Student: The target is 6-pyruvoyltetrahydropterin synthase from the Asgard group.

Target sequence: MHSVRVKDQRMHFSSSHFLKSEGEVENLHGHNYSLKIRLTGPLNDDGMVYDFRKAKTKALEICKTLDHKVLLPGESTNINISKSDGFIEVNVGEKRYVFPEEDCVILQTKATTAELLAQYIHENLEFPKDFKVKVCVSESEGSTGCYEK

Starting minibinder: GDIELLIRVYNKYLGALDPLFIRRLAKKFGGNEKEFEKAAIELFMKYYKMSEKEARKVARKARRELRRARAAQ

Modelled complex:
Amino acid sequence: MHSVRVKDQRMHFSSSHFLKSEGEVENLHGHNYSLKIRLTGPLNDDGMVYDFRKAKTKALEICKTLDHKVLLPGESTNINISKSDGFIEVNVGEKRYVFPEEDCVILQTKATTAELLAQYIHENLEFPKDFKVKVCVSESEGSTGCYEK
Amino acid sequence: GDIELLIRVYNKYLGALDPLFIRRLAKKFGGNEKEFEKAAIELFMKYYKMSEKEARKVARKARRELRRARAAQ
């Protein structure tokens, strides 16, 4: 088994979010997220684990869908999301937000933590099942969440 | 093809929902309009908190737009 690490300056997205935990709701804020991927698996006939260009293309497509968006956790039981007349209304605790629909992306996640974003990205990369794939998402230099399967 | 047309028409109505998920869903049904419409009604209800009546109304609008789009091809 051999591995490759895929990293590129373009593998990032700037997004806004907030978390709710234990009766506290964060203020809306943003991060410049960065993405790293490691693939471990068999070599092909040309001695490659996976084509770097194809891996980067997959990653960039996902980053594009998240970039310049408010990230909303569609599977959350604590954050109420609804649509009215081209707007997304979000209610959480005593806070109410109203966003243009095009500014939002609703993810099939229970929260928008770095580790759950890493899992979301991992699931959308769709590498062949023969590969062990680790996805890491960093909110900042010291705050990284990863998912490996 | 039928997958791209479904996505283009439904984007007006599911525009905040993750576009990668919507594409995978359309592919799952092979671009079948009836199966995709059933799924879309569930998504309107789950993620946009529409009633079933509201979701079906939006689905009828999308179906009419899809028919017009096919006729223009």

All structures and binding effects here are inferred by computation, not observed in experiments.

The first round makes Ala16→Met and Arg24→Gln in the binder. Ala16, in a loop, nestles against target Ile88, Glu101, Cys104 and Ile106, while Arg24, in helix 2, hydrogen-bonds to target Asn124. Is the binder likely to become stickier?

Tutor: No, likely much less sticky. No reliable bound arrangement emerges. Methionine may be too large for alanine's niche, though either replacement could be responsible.

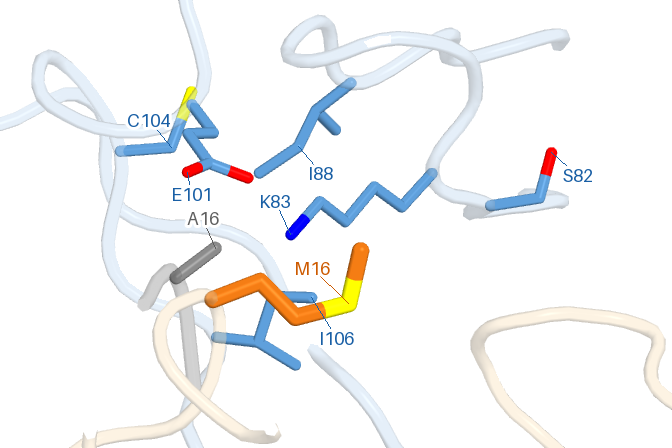
Ala16→Met, with the old side chain gray, the new one orange, and target residues including Ile88, Glu101 and Ile106 blue. Only one of the repeated predictions is pictured each time, with dashes for its possible hydrogen bonds; the text counts only contacts that most of the models share.

Student: Next come Ala16→Gly, in that same niche, and Leu25→Thr, at a helix 2 position without steady target contact. How does this rank against the start?

Tutor: The variant is predicted to bind more strongly and becomes the current lead. Gly16 keeps a backbone hydrogen bond to target Ile106 but gives up alanine's packing. The binder's hydrogen bonds to target Glu101 disappear, and its Asp18 gains contact with target Val105. Glycine may let the loop settle better, though Thr25, still off the interface, could contribute.

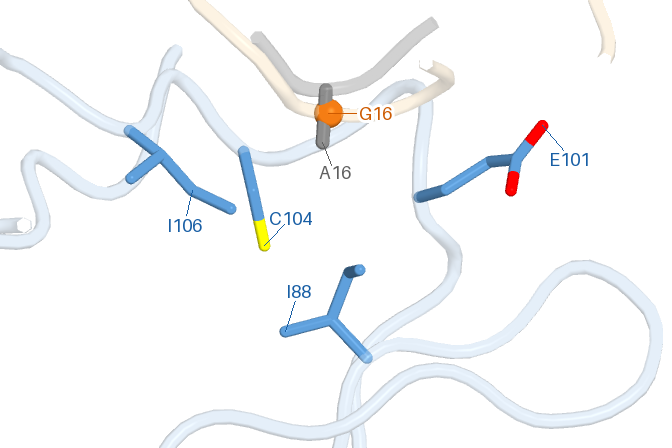
Ala16→Gly beside target Ile88, Glu101, Cys104 and Ile106.

Student: Ile3→Leu and Ala69→Lys alter helices 1 and 4, at positions with no lasting target contact. What do they do to the interaction?

Tutor: They loosen it sharply in the prediction, leaving no convincing complex. Direct contacts don't explain this.

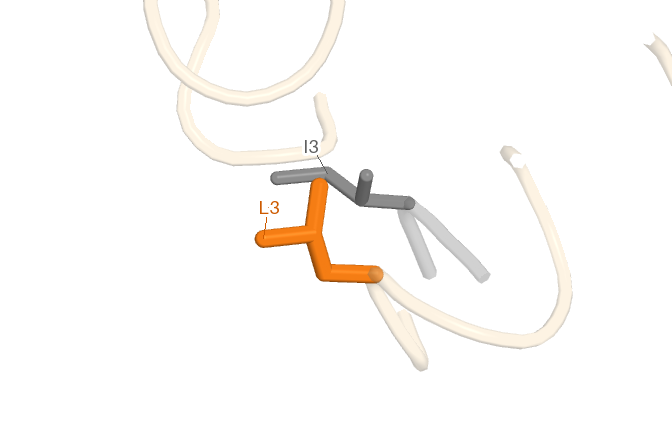
Ile3→Leu, with no target residue close enough to draw.

Student: Binder Arg24 bonds to target Asn124, and Tyr48, in helix 3, leans on target Lys83. With Arg24→Tyr and Tyr48→Ile, would you call the binder stronger or weaker?

Tutor: Much weaker, by prediction, with no dependable placement. A rigid ring may not reproduce arginine's bond, and branched isoleucine may cover the lysine less well than flat tyrosine does.

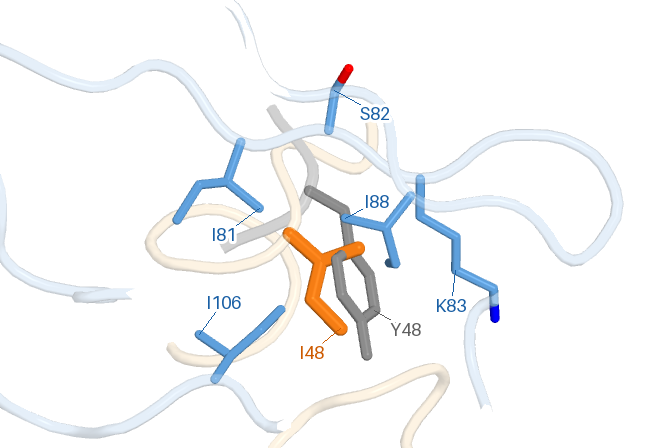
Tyr48→Ile near target Ser82, Lys83 and Ile106.

Student: Consider Arg8→Lys, Arg24→Lys and Ile41→Val. Arg8 and Ile41, in helices 1 and 3, lack steady target contacts; Arg24 has its bond to target Asn124. Does the modelled complex tighten or loosen?

Tutor: The modelled complex tightens, and all three replacements join the current lead. Lys24 keeps the bond to target Asn124, also rests against that residue, and adds a hydrogen bond to the backbone of target Glu123. Lysine's compact charged tip may suit this helix end. Lys8 and Val41 stay off the interface, but an indirect contribution remains possible.

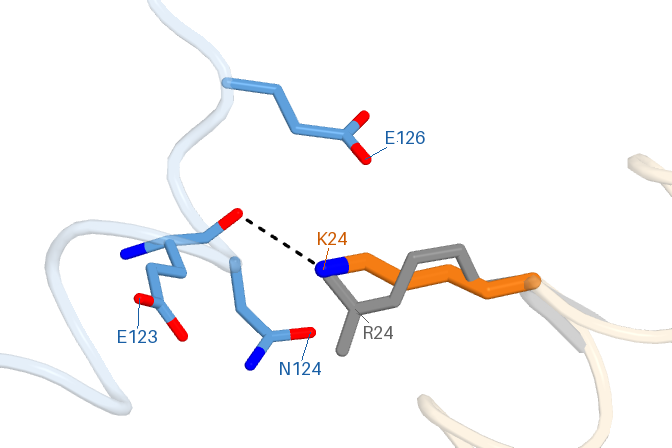
Arg24→Lys beside target Glu123, Asn124 and Glu126.

Student: Binder loop residue Asp18 touches target Val105 and Leu107 and hydrogen-bonds to target Tyr120 and the Ile106 backbone. Pro19, opening helix 2, meets target Thr65. Are Asp18→Phe and Pro19→Leu likely to make the binder stickier?

Tutor: No, likely far less sticky. Phe18 touches target Thr65, Val105 and Tyr120 but makes neither hydrogen bond, and Leu19 finds no steady partner. Added hydrophobic bulk apparently cannot make up for those bonds and proline's rigidity.

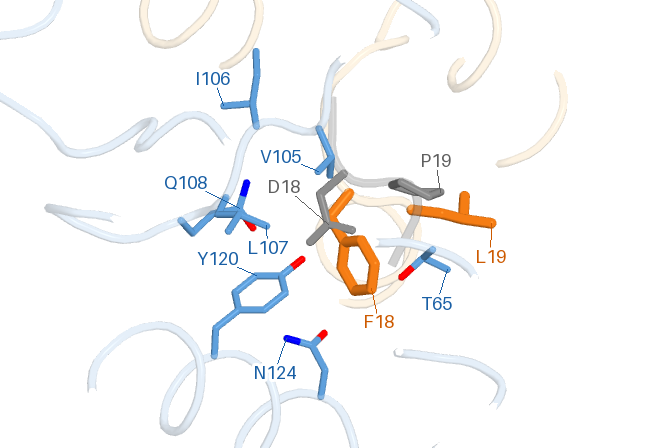
Asp18→Phe and Pro19→Leu near target Thr65, Val105, Ile106 and Tyr120.

Student: Ile7→Val, in helix 1, and Asn32→Asp, in a loop, replace residues that don't consistently touch the target. Which ranks higher, this variant or the current lead?

Tutor: The current lead is predicted to bind more strongly. Neither new residue engages the target, yet binder Lys49 loses its hydrogen bond to the backbone of target Ile81, perhaps through a shift in the binder's shape.

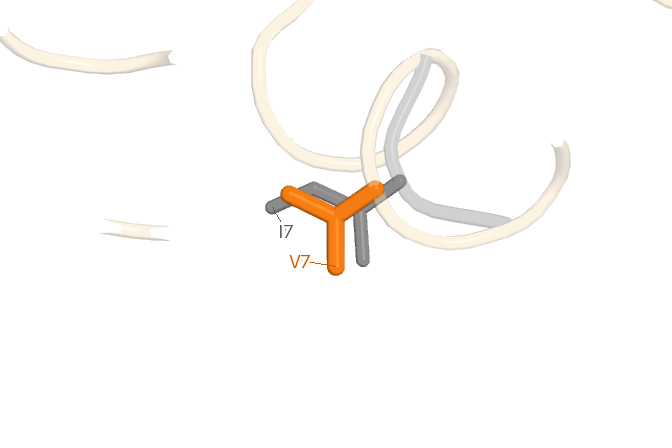
Ile7→Val, with no target residue nearby.

Student: Say what Ile3→Leu, Asn32→Asp and Ala69→Lys, all outside the binder's contact surface, do together to the interaction.

Tutor: They are expected to loosen it greatly. All three remain out of steady contact, while binder Lys49 lets go of target Ile81 and Ser82. The effect seems indirect, and its source is unclear.

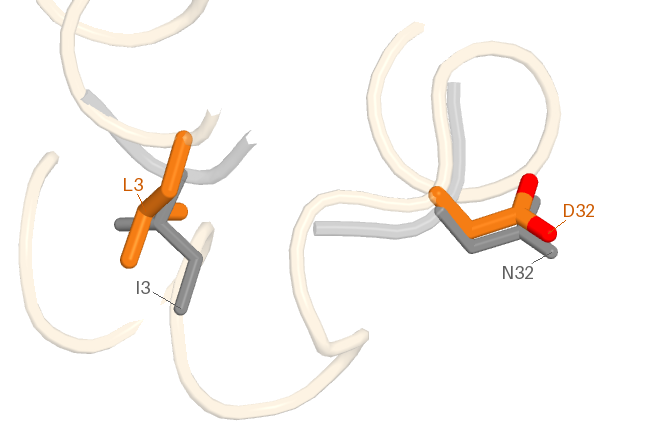
Ile3→Leu and Asn32→Asp, with no target residue in drawing range.

Student: Suppose Ile3→Leu, off the interface, comes with Tyr13→Phe. Tyr13, in helix 1, hydrogen-bonds through its backbone to target Lys83. Stronger or weaker?

Tutor: Far weaker, as computed. Phe13 retains the bond, Leu3 still has no target partner, and binder Tyr48 gains contact with target Ile106, so the contacts offer no clear explanation. Leu3 recurs in these poor variants and may disturb helix packing, but it has not been isolated.

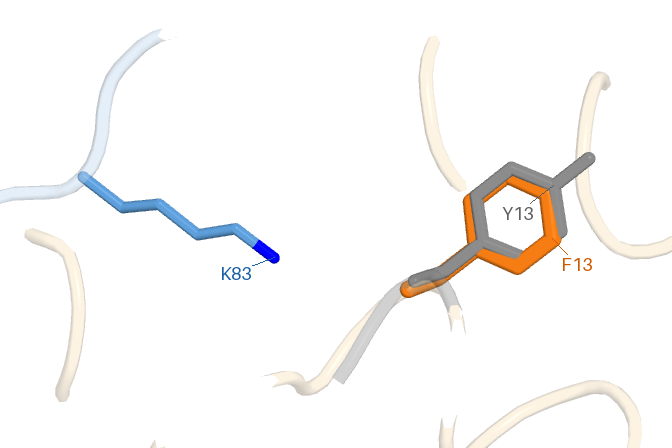
Tyr13→Phe beside target Lys83.

Student: This round combines Tyr13→Phe, Phe21→Ser and Lys49→Leu. Tyr13 bonds to target Lys83, Phe21 in helix 2 lies against target Gln108, and loop residue Lys49 holds target Ile81 and Ser82. In the model, does the complex tighten or loosen?

Tutor: The modelled complex loosens severely, and the binder's position becomes uncertain. Serine offers little of phenylalanine's packing surface, and leucine's side chain cannot donate a hydrogen bond, so two separate footholds may be lost.

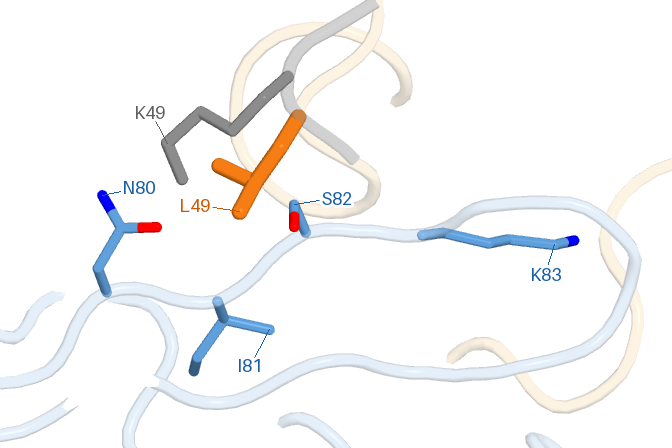
Lys49→Leu, with the variant laid onto the earlier design's pose, near target Asn80, Ile81, Ser82 and Lys83.

Student: Binder Gly16 bonds to target Ile106, Leu20 in helix 2 sits against target Ile62, Thr65 and Asn124, and Lys46 in helix 3 forms a salt bridge with target Glu75. Are Gly16→Phe, Leu20→Val and Lys46→Arg likely to add stickiness?

Tutor: No, the binder is likely much less sticky, with no trustworthy fit. Phenylalanine may crowd the loop, and valine may fall short of leucine's partners. Arginine preserves the charge, but its own effect is hidden.

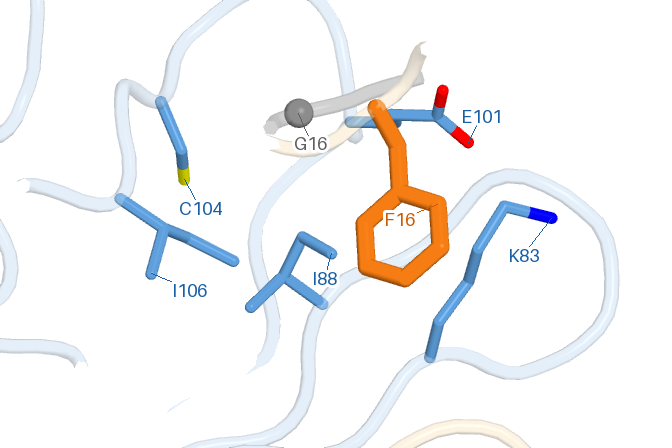
Gly16→Phe near target Ile88, Glu101, Cys104 and Ile106.

Student: Leu6→Val and Asn11→Gln change helix 1 residues with no regular target contact. Rank that against the current lead.

Tutor: The current lead has the stronger predicted binding. The new residues also stay off the interface, so contacts don't account for it. Valine's lower preference for helices might matter.

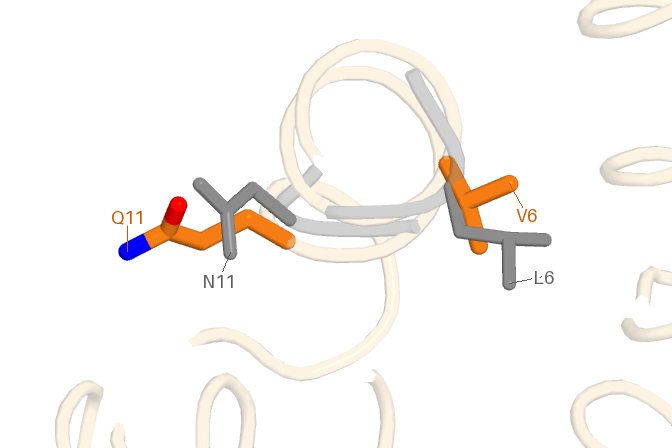
Leu6→Val and Asn11→Gln, with no target residue close by.

Student: Binder loop residue Leu17 presses on target Ile106, while Lys24 bonds to target Glu123 and Asn124. What do Leu17→Ser and Lys24→Tyr do to the interaction?

Tutor: They loosen the predicted interaction drastically, and no clear binding mode remains. Serine probably gives up hydrophobic contact, while tyrosine lacks the flexible, charged tip that seems to suit the target's helix end.

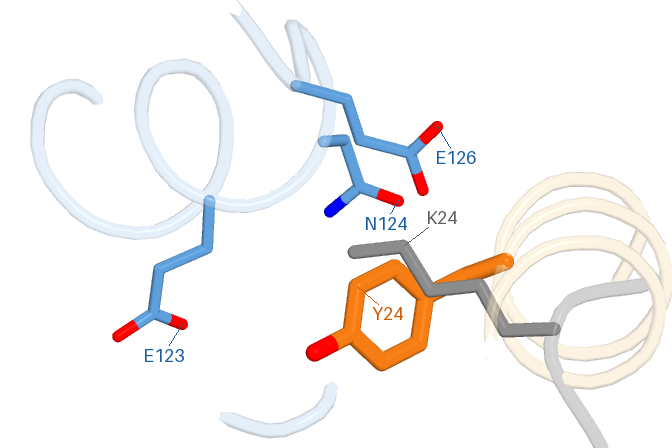
Lys24→Tyr beside target Glu123, Asn124 and Glu126.

Student: Gly16→Ala and Lys24→Arg restore starting residues where the binder bonds to target Ile106, Glu123 and Asn124. Would you call the result stronger or weaker?

Tutor: Much weaker in the prediction. Ala16 regains contact with target Ile88, Cys104 and Ile106 and a bond to Glu101, while Arg24 keeps only the bond to target Asn124. Extra contacts at one position need not make a better design. Since Lys8, Thr25 and Val41 are unchanged, this supports Gly16, Lys24 or both as important.

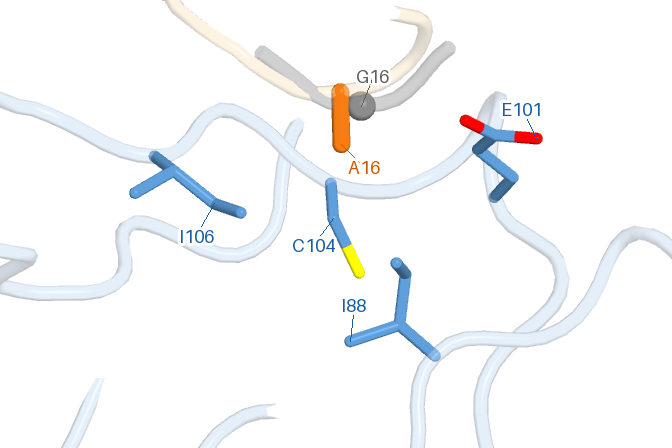
Gly16→Ala beside target Ile88, Glu101, Cys104 and Ile106.

Student: In the binder's loop, Gly15 only grazes target Lys83, Ile88 and Glu101, and Leu17 covers target Ile106. Are Gly15→Tyr and Leu17→Thr likely to make it stickier?

Tutor: No, likely far less sticky, without a credible docked structure. The loop may need glycine's backbone freedom, and threonine, being shorter and more polar, may be a poor stand-in for leucine.

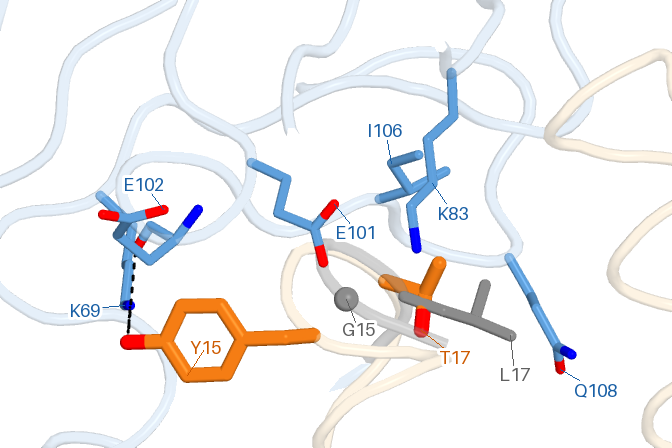
Gly15→Tyr and Leu17→Thr near target Lys83, Glu101, Ile106 and Gln108.

Student: Now take Tyr13→Arg, Leu17→Asn and Tyr47→Ile. Tyr13 and Leu17 meet target Lys83 and Ile106, respectively. Tyr47, in helix 3, touches target Gly74 and Gln108 and hydrogen-bonds to target Glu75. Which design ranks higher?

Tutor: The current lead is expected to bind far more strongly; the variant cannot be placed reliably. Isoleucine lacks tyrosine's hydroxyl, and asparagine brings a polar group to a hydrophobic contact. Either could hurt, as could Arg13.

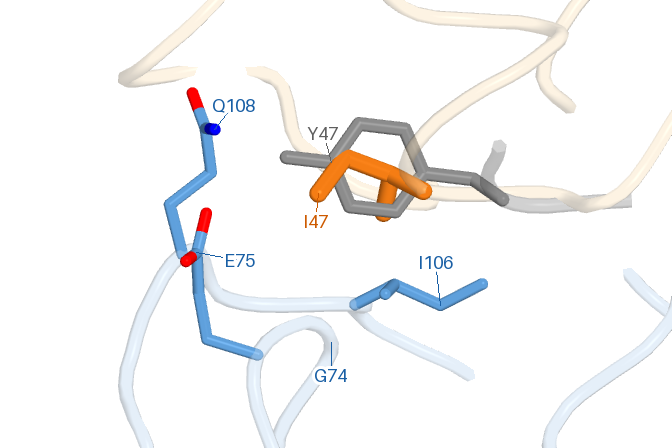
Tyr47→Ile near target Gly74, Glu75, Ile106 and Gln108.

Student: Binder Gly16 and Leu17 both engage target Ile106, by backbone bonding and packing, respectively. Say what Gly16→Arg and Leu17→Arg do.

Tutor: They greatly loosen the computed interaction, leaving no well-defined complex. Target glutamates lie nearby, but any charge attraction is probably outweighed by forcing two long side chains into a close-fitting loop.

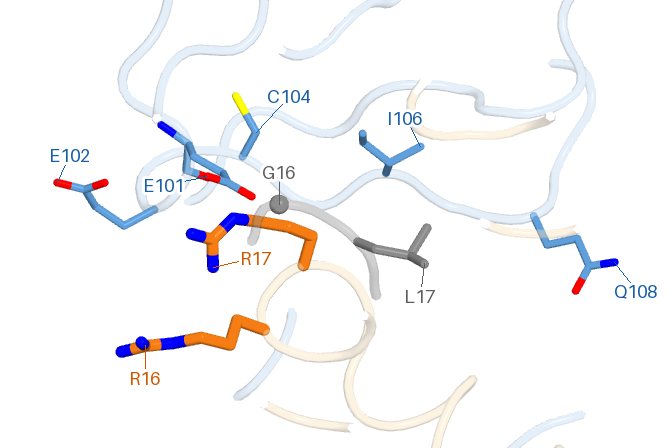
Gly16→Arg and Leu17→Arg near target Glu101, Glu102 and Ile106.

Student: Binder Pro19 touches target Thr65, and Tyr48 both leans on target Lys83 and shares a backbone hydrogen bond with it. Would Pro19→Ile and Tyr48→Asn give a stronger or weaker binder?

Tutor: Much weaker, as modelled. Both new residues keep those packing partners, but binder positions 48 and 13 lose their bonds to target Lys83, and Tyr47 loses its bond to target Glu75. New bonds from binder Gly15 to target Lys83, and from binder Lys46 and Tyr47 to target Gly74, suggest a shift into a less favorable fit.

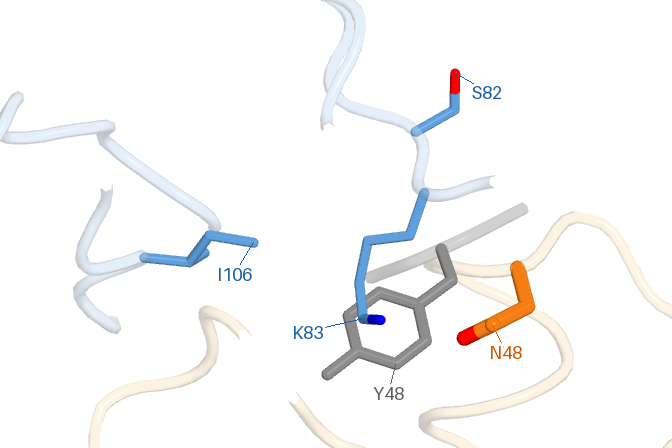
Tyr48→Asn beside target Ser82, Lys83 and Ile106.

Student: Which design is best overall?

Tutor: The one carrying Arg8→Lys, Ala16→Gly, Arg24→Lys, Leu25→Thr and Ile41→Val. It is predicted to bind far better than the start, with a confidently modelled interface.

Its sequence is: GDIELLIKVYNKYLGGLDPLFIRKTAKKFGGNEKEFEKAAVELFMKYYKMSEKEARKVARKARRELRRARAAQ

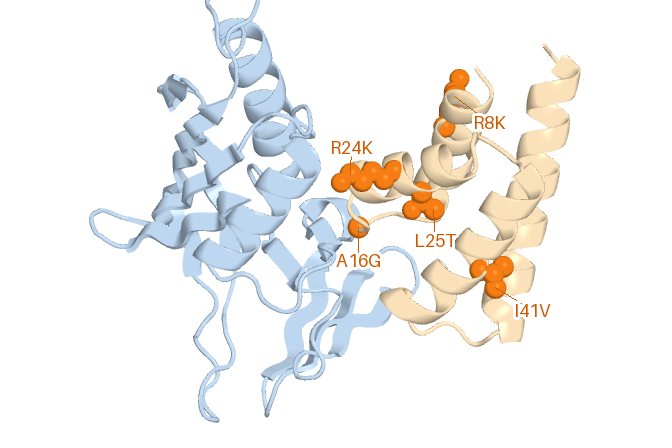
The whole final complex, with the target pale blue, the binder pale orange, and side chains that differ from the start as orange spheres.

Student: What does this target want from a binder?

Tutor: The predictions favor a loop fitted along the target strand around Ile106: tiny Gly16 and polar Asp18 bonding to its backbone, hydrophobic Leu17 covering it, and Asp18 also bonding to target Tyr120. In helix 2, they favor nonpolar Pro19 and Leu20 around target Thr65, aromatic Phe21 on target Gln108, and flexible Lys24 reaching target Glu123 and Asn124. Positively charged Lys46 and hydroxyl-bearing Tyr47 engage target Glu75, while binder Tyr13, Tyr48 and Lys49 hold the target strand from Ile81 to Lys83.

Because the replacements come in groups, individual preferences remain inferences. Still, the predictions argue against bulk at binder positions 15 and 16, polar residues at 17, tyrosine at 24, and giving up Asp18 or the tyrosines at 47 and 48. They also call for caution with mild-looking replacements away from the interface, especially at Ile3, Leu6 and Ile7.